# Reshaping a nanobody interface against a DUF3791 protein

The target was a small, largely helical DUF3791 domain-containing protein from Prevotellaceae.

Target sequence: MLRDSQLWMKIGRVCALLAERLDISPERAFDIFQNSKTCDLLHDERSLLYLMSDRYIVEDVVNEIALQA

Starting nanobody (VHH): DVQLVESGGGLVQPGGSLRLSCAASGRTISNYIMGWFRQAPGKEREFVVAIDSDGQTYDAVSLEGRFTISRDNAKNTVYLQINSLRPEDTAVYYCASAPEDYSDSDYYSGPNVYWGQGTLVTVSS

Here is the predicted structure of the unmutated complex.
């Protein structure tokens, strides 16, 4: 299990990278991330998704969006 | 000190199924979160699925539910059932264990995660 501060910092970095990856505002990136199942898994530390790199998490969100399209 | 040994990998045809095993020793896994990860050649290790001590499962979104984890605490073993195998599932599959509470975490390095050596799954078209 991660400490809450470690998880919070990871979420912040992921949202910043997602905004850059999709070339969108930080606010839109956060909205996309917040509504993703990837976000749900990352918040639940029993999923072990937190073991993946920040960039991996970003690509997971991107792939999730593509599957929904 | 948990030692994890994966087995059951091999060559399979597309559309086939395979069941991997992860035998744990050194400690009982009953209070650990167990997971499967995989790494294809030239790619970053990716998350596949996890199961907590209560038996709740957590699936990677992109894998479409083709991967099912189960645990048998009496045998100190976890399993991965892989269905509808595709060539892109070719990878070394790793079993991992992590403590479920913060008491097993190092402040600077995070939780003590144990990894197996991996078992190779090859799906040939």
């Amino acid at each position: 299990m991660l400490r809450d501060s470690q998880l919070w910092m990871k979420i912040g970095r992921v949202c910043a990278l997602l905004a850059e990856r999709l070339d969108i505002s930080p606010e839109r990136a956060f909205d996309i991330f917040q509504n993703s199942k990837t976000c749900d898994l990352l918040h639940d530390e029993r999923s072990l998704l937190y073991l993946m790199s920040d960039r991996y998490i970003v690509e997971d969100v991107v792939n999730e969006i593509a599957l929904q399209a | 000190d948990v030692q994890l040994v994966e087995s059951g990998g091999g060559l399979v045809q597309p559309g086939g199924s395979l069941r991997l095993s992860c035998a744990a020793s050194g400690r009982t896994i009953s209070n650990y979160i167990m997971g499967w990860f995989r790494q294809a050649p030239g790619k970053e290790r990716e998350f596949v699925v996890a199961i907590d001590s209560d038996g709740q499962t957590y699936d990677a979104v992109s894998l479409e539910g083709r991967f099912t984890i189960s645990r048998d605490n009496a045998k100190n073993t976890v399993y991965l059932q892989i269905n509808s195998l595709r060539p892109e599932d070719t990878a070394v599959y790793y079993c991992a264990s992590a403590p479920e509470d913060y008491s097993d975490s190092d402040y600077y390095s995070g939780p003590n995660v144990y990894w197996g050596q991996g078992t190779l799954v090859t799906v040939s078209s």

Residues are numbered sequentially along each chain, not by an antibody scheme. The site centered on target residues 44–56, where the charged D44, E45 and R46 led through S47 into a hydrophobic stretch from L48 to M52. Nanobody framework residues F37, F47 and W115 met that stretch, while I33 in CDR1 and D52 and Y58 in CDR2 gathered around target R46. CDR3 reached the target's N-terminus.

All structures and effects on binding came from computation, not experiment. Each design was made from, and compared with, the best one so far, called the incumbent.

## CDR2 and CDR1 around target R46–L48

The first design, A50T in CDR2, was predicted to improve binding. Alanine had rested against target S47 and L48. Threonine kept both contacts and added hydrogen bonds to the backbone of target R46 and S47, while nearby framework contacts shifted. A compact side chain bearing a hydroxyl probably suited these accessible backbone groups. This design became the incumbent.

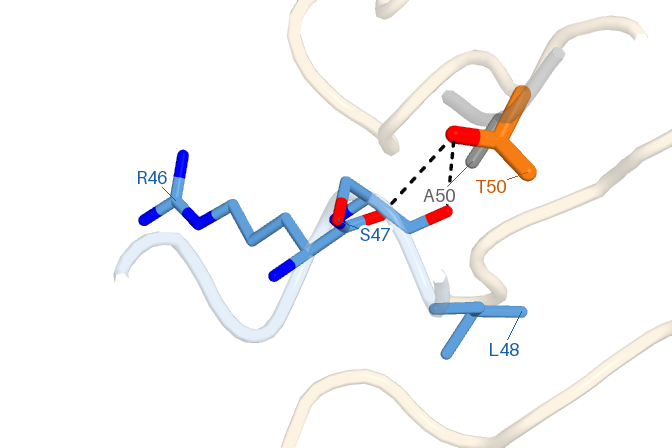
A50T beside target R46, S47 and L48, with the old side chain in gray, the new one in orange and target residues in blue. These views use one predicted model apiece and draw its polar contacts as dashes; only those that persist from model to model count as bonds in the text.

The combination of T50N, Y102H and Y108Q was computed to be strongly unfavorable. In the incumbent, T50 bonded to the target backbone, Y102 lay against target M1, and Y108 grazed target R3. The new design could not be placed reliably on the target. Asparagine may have fitted poorly where threonine had sat, but the three effects could not be separated.

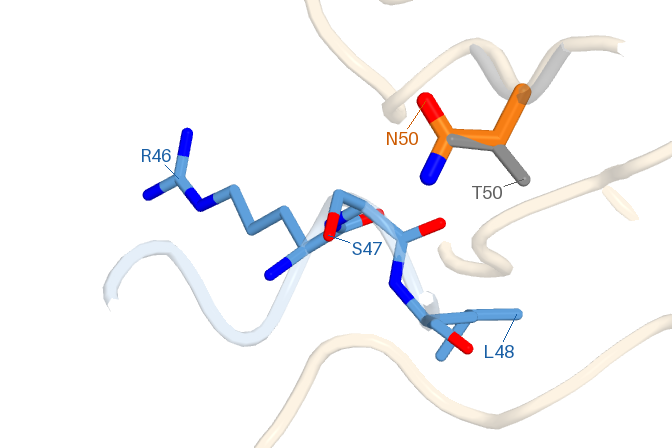
T50N laid onto the earlier design's pose, beside target R46, S47 and L48.

With I33W in CDR1, the modelled interaction got weaker. Isoleucine had contacted target R46 and L48. Tryptophan instead lay against target L51 and M52 and hydrogen-bonded to the L51 backbone, with the nanobody in a different pose. The indole was perhaps too bulky for the original arrangement.

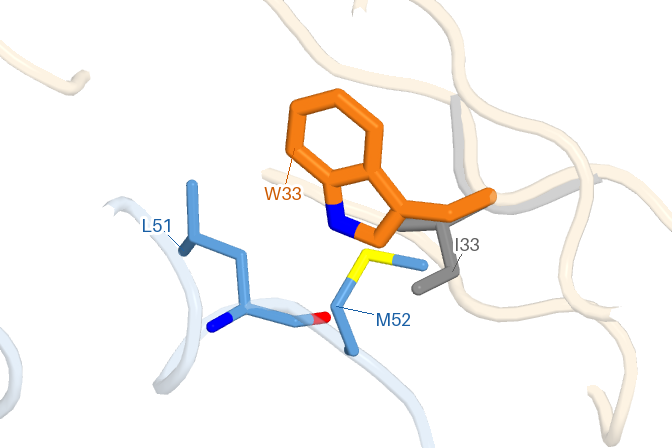
I33W near target L51 and M52, with the old binder laid onto the new pose.

I33Y, at the same position, was expected to hurt binding greatly. No dependable complex emerged to show what replaced the isoleucine contacts. Taken together, the two changes suggested that the space beside target R46 and L48 suited a branched aliphatic group better than a large ring.

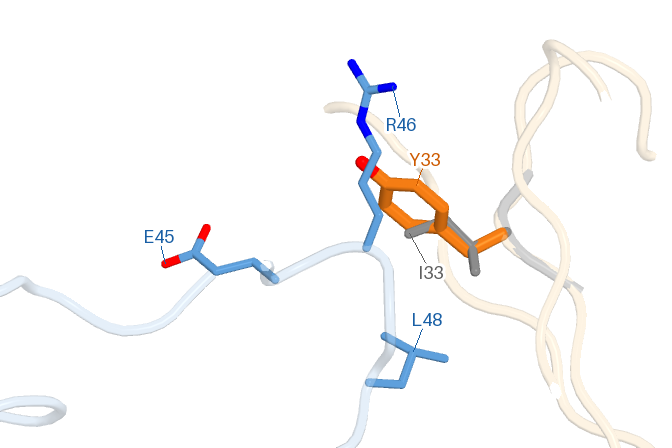
I33Y laid onto the earlier design's pose, beside target E45, R46 and L48.

## CDR2 and CDR3, from target L41 to the N-terminus

A design carrying D54S in CDR2 with D106G and G110R in CDR3 was expected to be a weaker binder. It lost the salt bridge from D54 to target R46 and the faint contact of G110 with target M1. Position 106 had no lasting contact before or after. All three changes made the nanobody more positive, a possible liability near target R3 and R46, although this design did not isolate a cause.

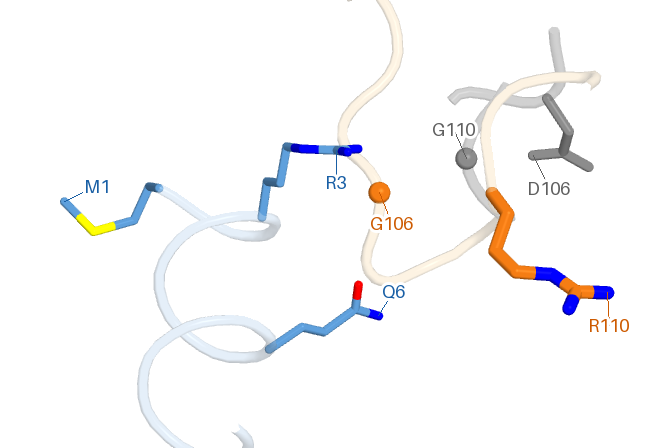
G110R and D106G, shown with target M1, R3 and Q6.

Y58K, Y102V and Y107H together were predicted to impair binding severely. The ring of Y58 had been seated against target L41, D44, R46 and S47, whereas the two CDR3 tyrosines had made more limited contacts at the target's N-terminus. Losing that broad CDR2 contact was a plausible cause, but the new binding mode was too uncertain to inspect.

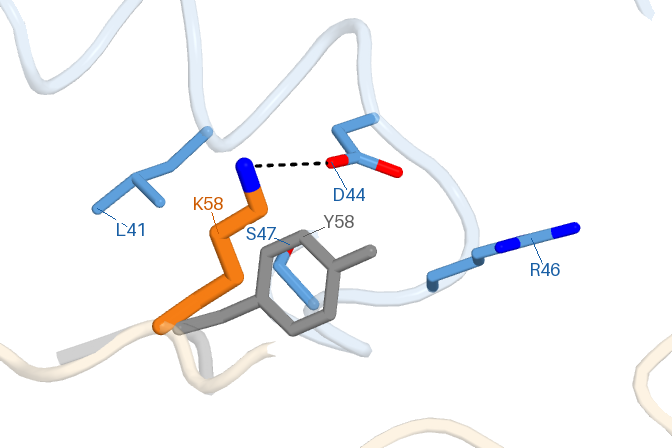
Y58K, shown with target L41, D44, R46 and S47.

The next design combined Y58Q, D59M and Y102F, and the modelled interaction got much weaker. Again there was no trustworthy placement. D59 had only brushed target L41, and phenylalanine preserved the ring at 102, so suspicion fell on position 58, still without a separate test.

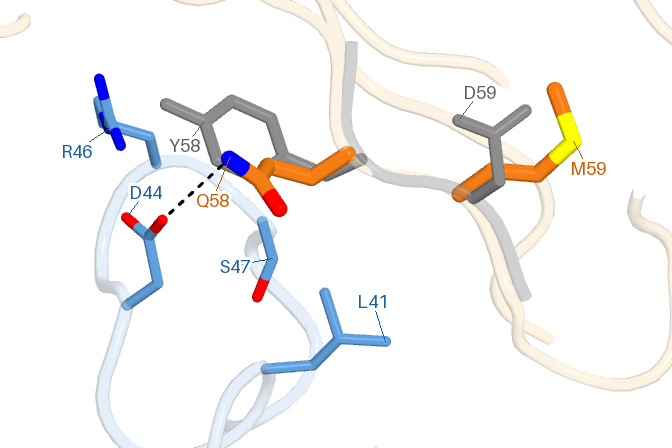
Y58Q and D59M, shown with target L41, D44, R46 and S47.

D54S alone was computed to be about neutral, and the incumbent stayed. Serine gave up the salt bridge to target R46 and made no stable contact in its place. Surface salt bridges often contribute little, because water solvates the separated charges well. The earlier penalty from D54S, D106G and G110R therefore probably involved one or both CDR3 changes.

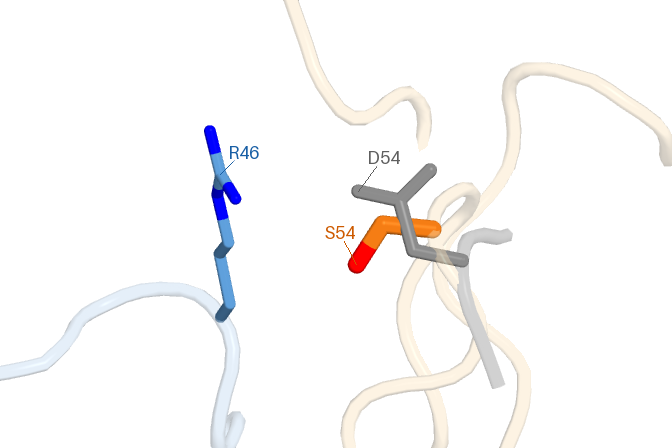
D54S, shown with target R46.

Y102N in CDR3 was predicted to leave binding essentially unchanged and was not kept. Packing against target M1 gave way to a marginal contact with target E45. Elsewhere, nanobody Y58 gained a hydrogen bond to target R46 as D54 lost its salt bridge. The ring at 102 appeared dispensable in this incumbent.

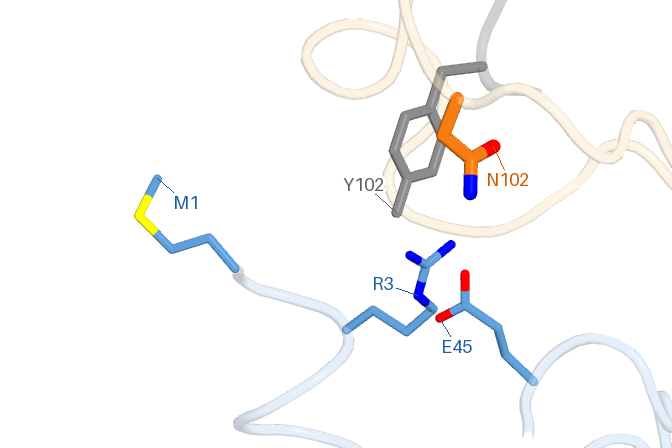
Y102N, shown with target M1, R3 and E45.

The single change Y58H was computed to be highly unfavorable. Histidine touched the same four target residues as tyrosine and added a hydrogen bond to target D44, while nanobody Y102 gained contacts with target R3. However, T50 lost its bond to the backbone of target R46. These contacts did not readily explain so large a penalty, though the larger, more hydrophobic tyrosine may have held CDR2 in a better position.

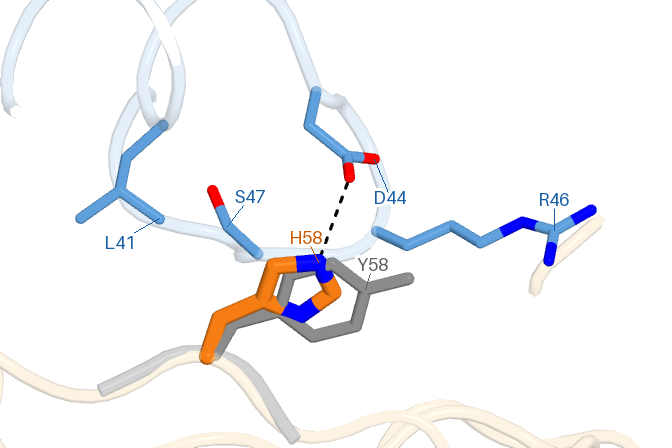
Y58H, shown with target L41, D44, R46 and S47.

With Y58S, Y107F and Y108K, the nanobody was expected to be a far weaker binder. Its position on the target could not be resolved. Y107 and Y108 had only skimmed the target's N-terminus, whereas serine removed the extensively packed ring at 58. Every replacement of Y58 had now accompanied a large predicted loss.

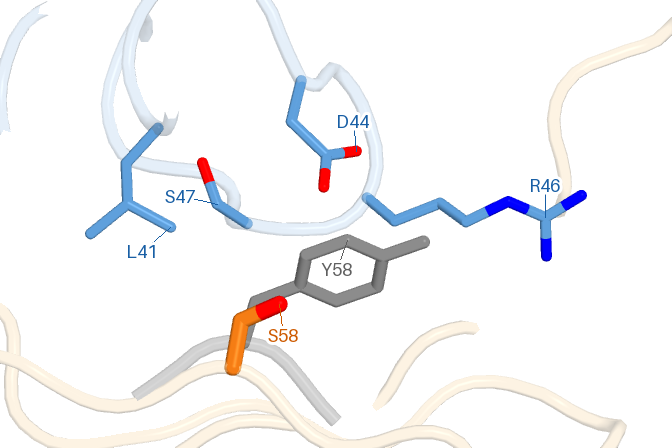
Y58S, shown with target L41, D44, R46 and S47.

## CDR3 and the surface around target E45 and Y50

Y102L was expected neither to help nor to hurt appreciably. Leucine left target M1 and lightly touched target Y50. New contacts from nanobody E64 to target L67 and from Y107 to target L2 brought no clear benefit, so the design with A50T alone remained the incumbent.

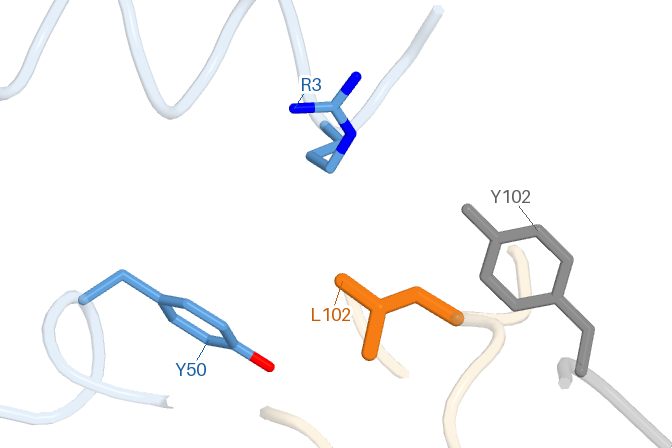
Y102L near target R3 and Y50, with the old binder laid onto the new pose.

The combination of D54S, A98R and G110E was computed to be favorable. At the base of CDR3, A98 had contacted only target L48. Arginine kept that contact and reached further, forming a salt bridge with target E45 and a hydrogen bond with target Y50. E110 merely grazed target Q6 and Y50, and nanobody positions 54 and 100 both lost salt bridges to target R46. The new arginine contacts were the likeliest explanation, but A98R was never tested alone. All three changes joined A50T in the incumbent.

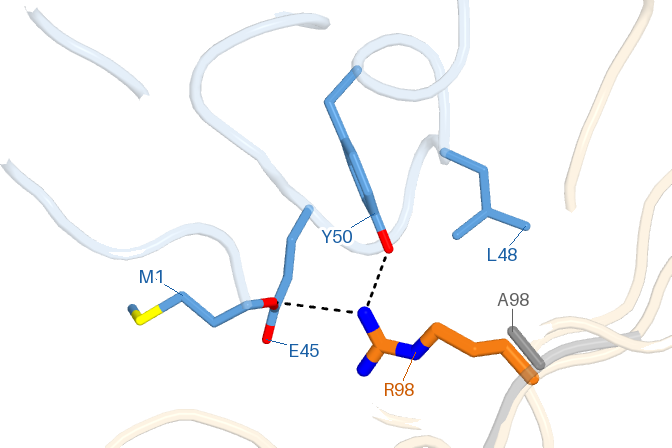
A98R, shown with target M1, E45, L48 and Y50.

R98Y was predicted to impair binding sharply, and it yielded no credible arrangement of the complex. Tyrosine could not supply the positive charge that had paired with target E45. Its rigid ring may also have fitted badly where the flexible arginine had passed target L48.

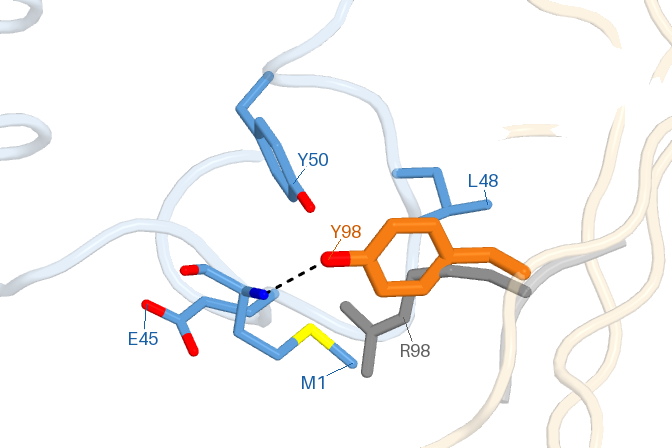
R98Y, shown with target M1, E45, L48 and Y50.

With Y102S, the modelled interaction got weaker. In this incumbent, Y102 lay against target E45, and serine kept no persistent contact. Asparagine and leucine had been tolerated, but in an earlier background. Either serine was too small or the ring mattered more after the intervening changes.

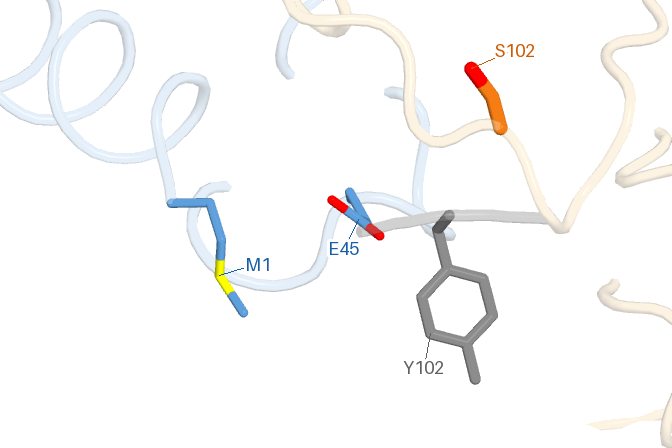
Y102S, shown with target M1 and E45.

S109D in CDR3 was expected to help binding and was carried forward. Serine had made a glancing contact with target R3, while aspartate had no consistent partner. Elsewhere, nanobody F37 regained contact with target L48. Direct contacts at 109 did not explain the gain, which may have reflected longer-range attraction to target R3 or a shift in the loop.

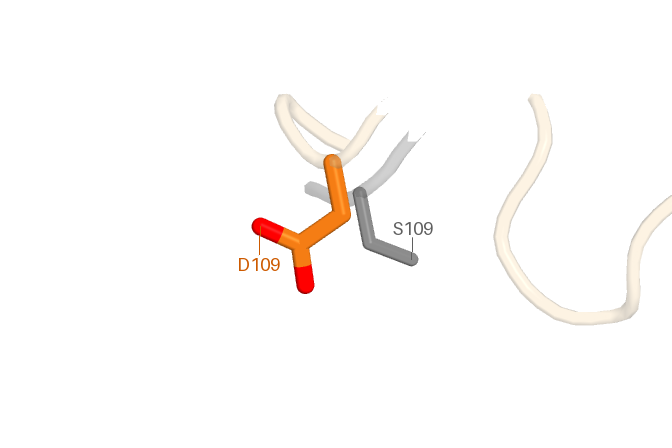
S109D, with no target residue close enough to be drawn.

## The interface as a whole

The best design carried A50T, D54S, A98R, S109D and G110E. It was expected to be a much stronger binder than the starting nanobody, and its interface was predicted with confidence.

Final sequence: DVQLVESGGGLVQPGGSLRLSCAASGRTISNYIMGWFRQAPGKEREFVVTIDSSGQTYDAVSLEGRFTISRDNAKNTVYLQINSLRPEDTAVYYCASRPEDYSDSDYYDEPNVYWGQGTLVTVSS

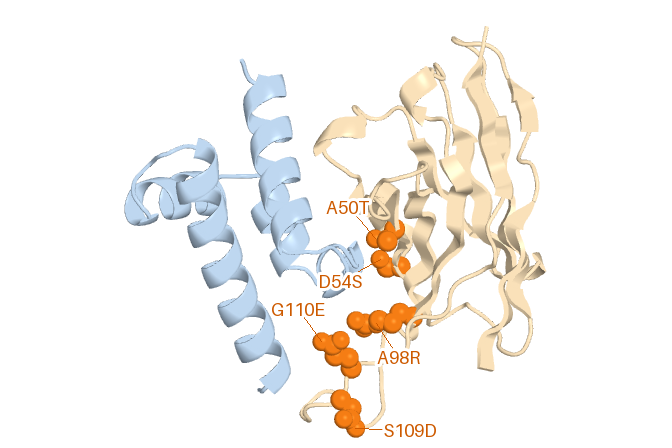
The final complex, with the target in pale blue, the nanobody in pale orange and side chains that differ from the start as orange spheres.

The predictions favored a binder that enclosed target E45–L48 with a few closely fitted side chains. These were isoleucine at 33 for packing, threonine at 50 for backbone hydrogen bonds, tyrosine at 58 for broad aromatic contact, and probably arginine at 98 to link target E45 and Y50. Nanobody D52 paired with target R46, while F37, F47, V113 and W115 covered the target's hydrophobic stretch, although none of these five was varied.

At the periphery, the predictions favored an acidic residue at nanobody position 109, accepted one at 110, and did not require the salt bridge from 54. They argued against large aromatics at 33, tyrosine at 98, serine at 102 in the later background, and every tested replacement of Y58.